# Tuning a helical minibinder against TraW

The starting design is a 67-residue, three-helix minibinder that lays helix 3 along a largely hydrophobic surface of the conjugal transfer protein TraW from Morganella sp. EGD-HP17, with helix 1 in support.

Target sequence: DFKNRVIENTLRPAPVEGLETDTEPHTVWYDPAFTVRQDLADDKGRVFARKGQQVNPLESIAFAQTLYFLDADDPRQVAWMNAQKPATVRYKVILTRGNIREASDTLNTRIYFDQGGALTSQLGIRYIPAVVTQEGNRLRIVSAAMTEGQP

Starting binder: QSLKEIIKLALRFAKEYKQNKNPDTAKSFQEFKSKLKEEFKKITSNKETIEFMRKIMYFFIILFGNQ

Binder F52, I56, F59 and F60 cover the patch around target F34 and P57, while binder I62 and L63 reach target L119 and L123. All structures and outcomes are computed, not measured, with each variant judged by how a structure prediction model scores its interface.

## 1. T44H+E48T

Binder T44, in a loop, grazes target A41, D42 and D43, and helix 3's E48 rests against target Q38. What does T44H+E48T do?

The pair is predicted to be harmless, but is not kept. H44 finds no lasting partner, while T48 touches target Q38 and L40, suggesting that neither original side chain is essential here.

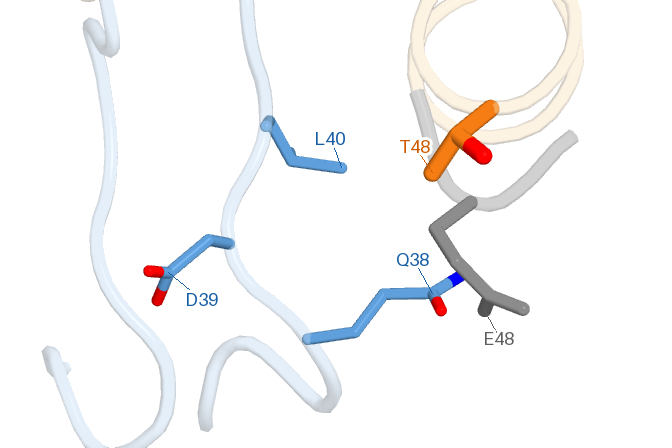
E48T beside target Q38, D39 and L40, with the old side chain gray, the new one orange and target residues blue. Only one of the repeated predictions is pictured each time, with dashes for its possible hydrogen bonds; some don't hold up in repeat predictions, and the text doesn't count them.

## 2. L3R+I43L+E48I

Helix 1's L3 leans on target F48, helix 2's I43 brushes target D43, and binder E48 meets target Q38. How does L3R+I43L+E48I fare?

Predicted affinity decreases, and the candidate cannot be placed reliably. Arginine's charge may suit the hydrophobic site poorly, though that swap is not isolated.

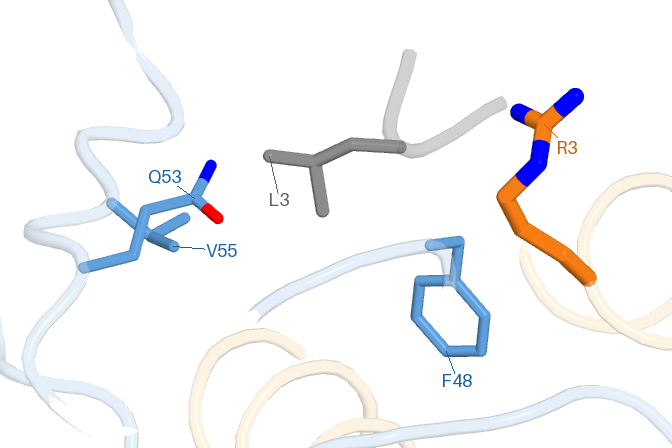
L3R overlaid on the earlier pose, near target F48, Q53 and V55.

## 3. Q1M+Y58N+F59W

Binder Q1 skims target D42, R46 and F48. In helix 3, Y58 has no stable partner and F59 covers target P32, P57 and L58. What follows from Q1M+Y58N+F59W?

This candidate is superior by the score and becomes the working design. W59 keeps those contacts and hydrogen-bonds to target Y30, M1 makes a backbone hydrogen bond to target D42, and N58 stays free. Tryptophan's ring NH, which phenylalanine lacks, may contribute, but the swaps share the credit.

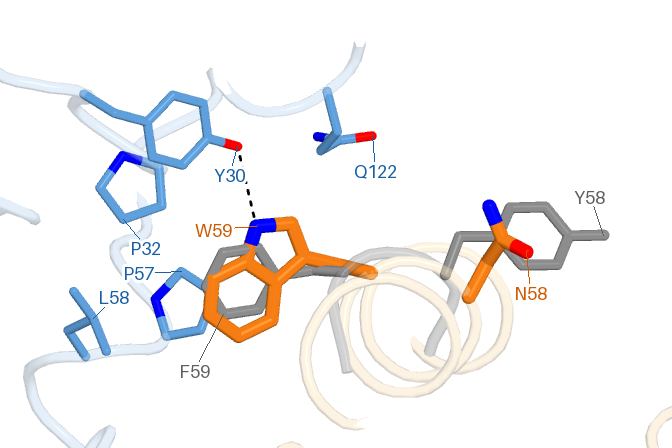
F59W and Y58N with target Y30, P32, P57, L58 and Q122.

## 4. I7R+L11I+K55M

In helix 1, I7 touches target S60 and L11 touches target I61. Helix 3's K55 lies against target F34, near the like-charged R37. What comes of I7R+L11I+K55M?

A large predicted loss follows, with no dependable binding pose. A long, charged arginine near target V55 and I61 is one possible cause.

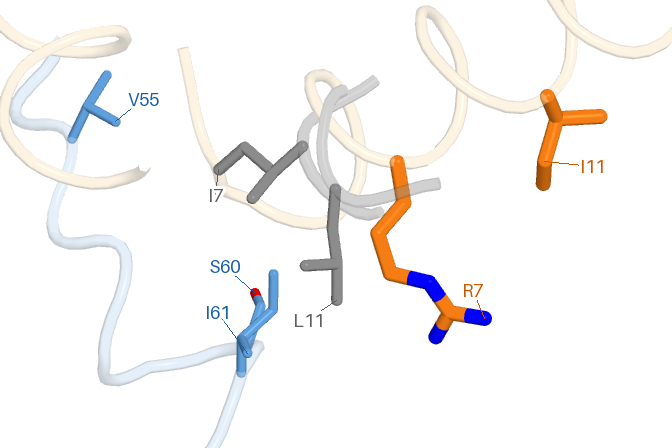
I7R and L11I near target V55, S60 and I61.

## 5. L63E

Late in helix 3, L63 contacts target L123. How does the interface respond to L63E?

The candidate is expected to be a weaker binder. E63 gains a salt bridge to target R90, a hydrogen bond to target Q65 and a backbone one to target K92, but binder T49 and W59 lose their hydrogen bonds. The new polar links apparently cannot repay these losses and the missing hydrophobic contact.

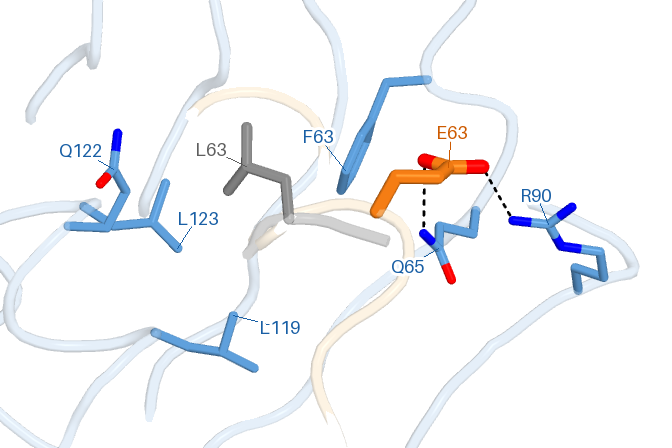
L63E among target F63, Q65, R90 and L123.

## 6. I7V

Binder I7 still sits against target S60. Does removing one methyl group through I7V matter?

Predicted affinity increases greatly, and the swap joins the working design. V7 meets target V55 and P57, while binder L3 leaves target F48 for V36, A49 and Q53. Although binder M1 loses its hydrogen bond, the smaller side chain probably lets helix 1 settle more snugly.

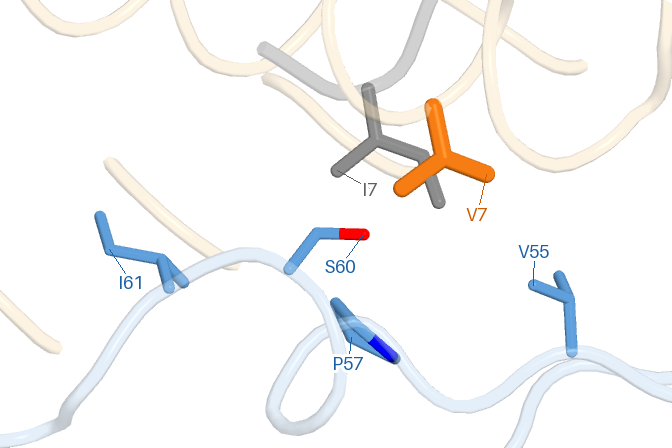
I7V beside target V55, P57, S60 and I61.

## 7. I56L

Midway along helix 3, I56 presses against target F34. What happens when I56L moves the side chain's branch point?

The swap is predicted to be harmful. L56 adds target P57, but binder V7 loses target V55, and binder L3 loses target V36 and Q53. The new shape seems to unseat helix 1.

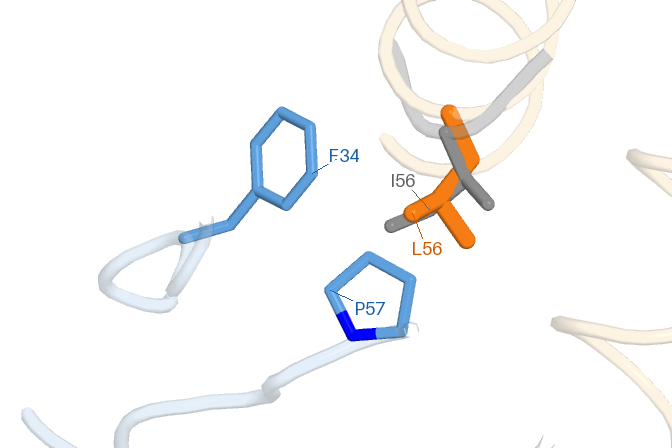
I56L with target F34 and P57.

## 8. L3M+T44L

Binder L3 now nestles among target V36, A49, Q53 and V55, and binder T44 hydrogen-bonds to target D43. How does L3M+T44L compare?

It is far inferior by the score. M3 retains only target V55, L44 loses the bond, and the pose shifts, taking binder V7 off target V55 and P57. Both swaps may loosen this end of the interface.

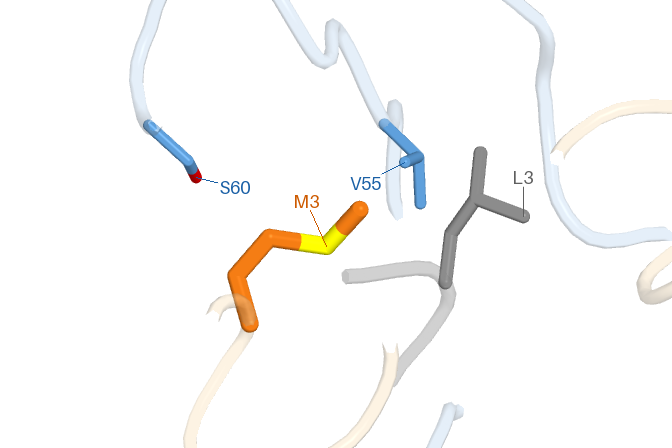
L3M near target V55 and S60, with the old binder overlaid on the new pose.

## 9. L3F+I56F+F60A

Binder L3 occupies that same pocket, while binder I56 and F60 touch target F34 and I61, respectively. What does L3F+I56F+F60A bring?

Predicted affinity decreases sharply, and the binder's placement is uncertain. Two new rings could crowd the interface while alanine leaves a gap, but these effects cannot be separated.

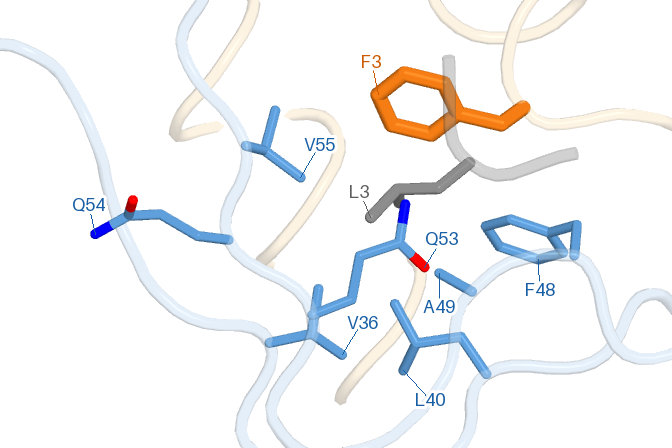
L3F among target V36, F48, A49, Q53 and V55.

## 10. E48F+T49V+W59L

Binder E48 meets target Q38, and binder T49 touches target F48 and hydrogen-bonds to the target's A41 backbone. Binder W59 spans target Y30, P32, F34, P57, L58, I61 and Q122. Where does E48F+T49V+W59L lead?

The result is a predicted loss. The new phenylalanine keeps target Q38, V49 touches target L40 and F48 without the hydrogen bond, and L59 reaches only target Q122. Losing threonine's hydroxyl and tryptophan's broad ring plausibly matters.

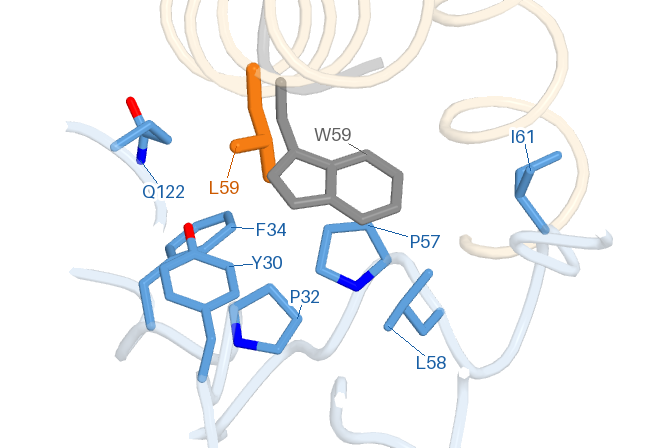
W59L with target Y30, P32, F34, P57 and Q122.

## 11. N22E

Binder N22 lies in a loop with no persistent target contact. What effect does N22E have?

The candidate is expected to be a much weaker binder. E22 also stays clear of the target, yet binder L3 loses target V36, and binder V7 loses target V55 and P57. Local contacts do not explain this distant effect.

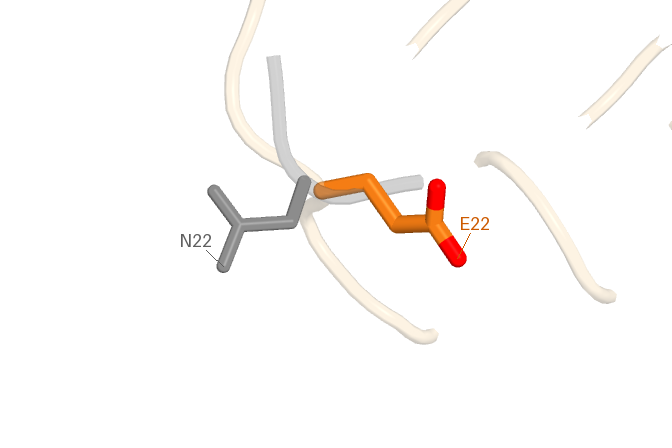
N22E, with no target residue close enough to draw.

## 12. L3M

Binder L3 contacts target V36, A49, Q53 and V55. How does L3M fare alone?

It is predicted to be very harmful. M3 holds only target A49 and V55, and binder V7 slips from target V55. Unbranched, flexible methionine probably steadies helix 1 less well than leucine.

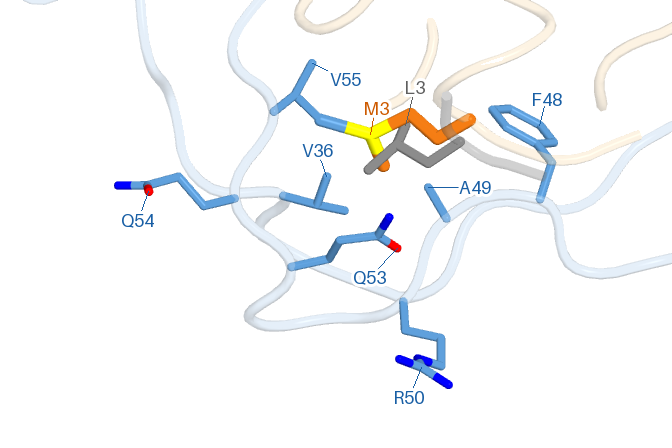
L3M among target V36, A49, Q53 and V55.

## 13. L11H+L63V

Binder L11 touches target I61, and binder L63 touches target L123. What does L11H+L63V do?

The pair brings a predicted gain and enters the working design. H11 keeps target I61, V63 meets target F63 and L119, and binder W59 adds packing against target Y30 and Q122. Compact valine may seat helix 3 better, although histidine could also contribute.

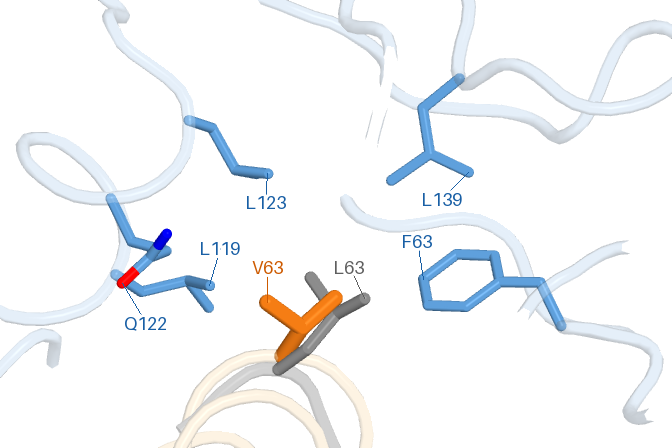
L63V beside target F63, L119, Q122 and L123.

## 14. L3V+E5S+I56L

Binder L3 fills its pocket by target V36, helix 1's E5 has no regular partner, and binder I56 meets target F34. How does L3V+E5S+I56L compare?

Predicted affinity is essentially unchanged, so the working design stays. V3 touches target F48 and V55, S5 remains free, and L56 keeps target F34. Since I56L alone is a predicted loss in candidate 7, its effect apparently depends on the surrounding residues.

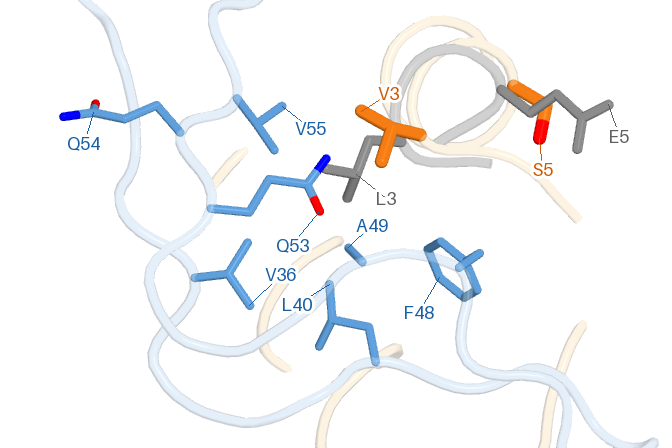
L3V and E5S with target V36, F48, A49 and V55.

## 15. K4N+I56D

Helix 1's K4 lightly brushes target V55 and S60, while binder I56 rests on target F34. What follows from K4N+I56D?

This candidate is far inferior by the score and has no trustworthy pose. Burying aspartate's charge against an aromatic ring is a likely cost, though K4N may share the blame.

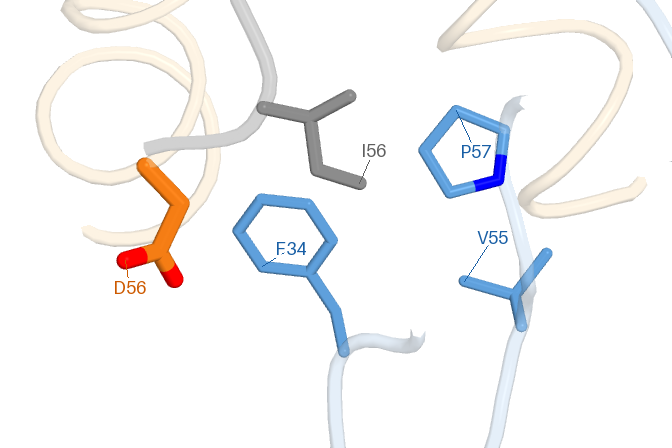
I56D overlaid on the earlier pose, near target F34, V55 and P57.

## 16. S2Y+I56H+Q67L

At the binder's ends, S2 grazes target F48, and Q67 skims target Y112 through Q115 and L119. Binder I56 contacts target F34. What comes of S2Y+I56H+Q67L?

The predicted loss is large, and no reliable placement emerges. Polar histidine may fit poorly against target F34, but the terminal swaps could matter too.

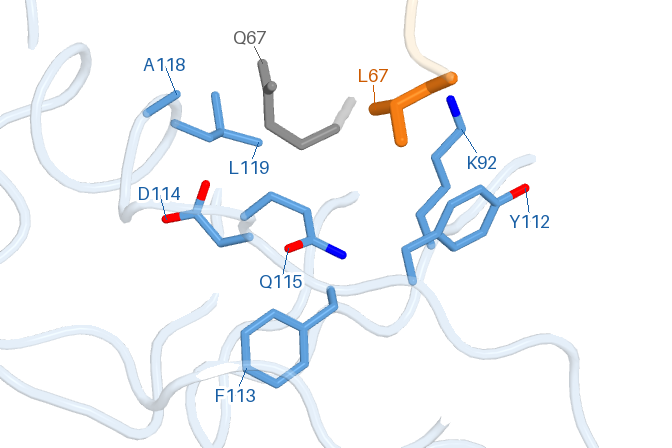
Q67L overlaid on the earlier pose, near target Y112, F113, Q115 and L119.

## The final design and what TraW favors

The best design is candidate 13, which carries Q1M+I7V+L11H+Y58N+F59W+L63V and is expected to be a much stronger binder than the start.

Final binder: MSLKEIVKLAHRFAKEYKQNKNPDTAKSFQEFKSKLKEEFKKITSNKETIEFMRKIMNWFIIVFGNQ

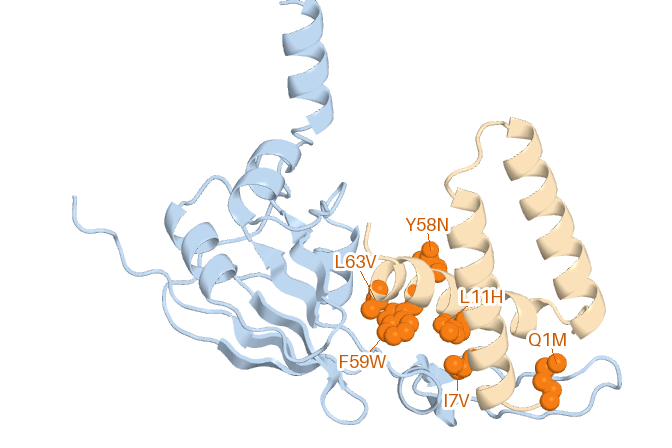
The final complex, with the target pale blue, the binder pale orange and changed side chains as orange spheres.

The predictions favor a hydrophobic face on helix 3, with binder F52, I56, F60 and F64 covering target F34, V55, P57, I61 and F63. Tryptophan at binder position 59 offers broad packing and a hydrogen bond to target Y30, and valine suits position 63, though both arrive alongside other swaps.

On helix 1, they favor branched hydrophobic residues: valine at 7, the clearest single predicted gain, and leucine at 3, where valine is tolerated in one combination. Small polar binder residues T44, S45, N46 and T49 supply hydrogen bonds to target A41 and D43.

The predictions disfavor methionine at binder position 3 and glutamate at 63 or 22. Combined swaps also argue, less directly, against charge at 3, 7 or 56, rings at 3 or 56, and shrinking the aromatic side chains at 59 and 60.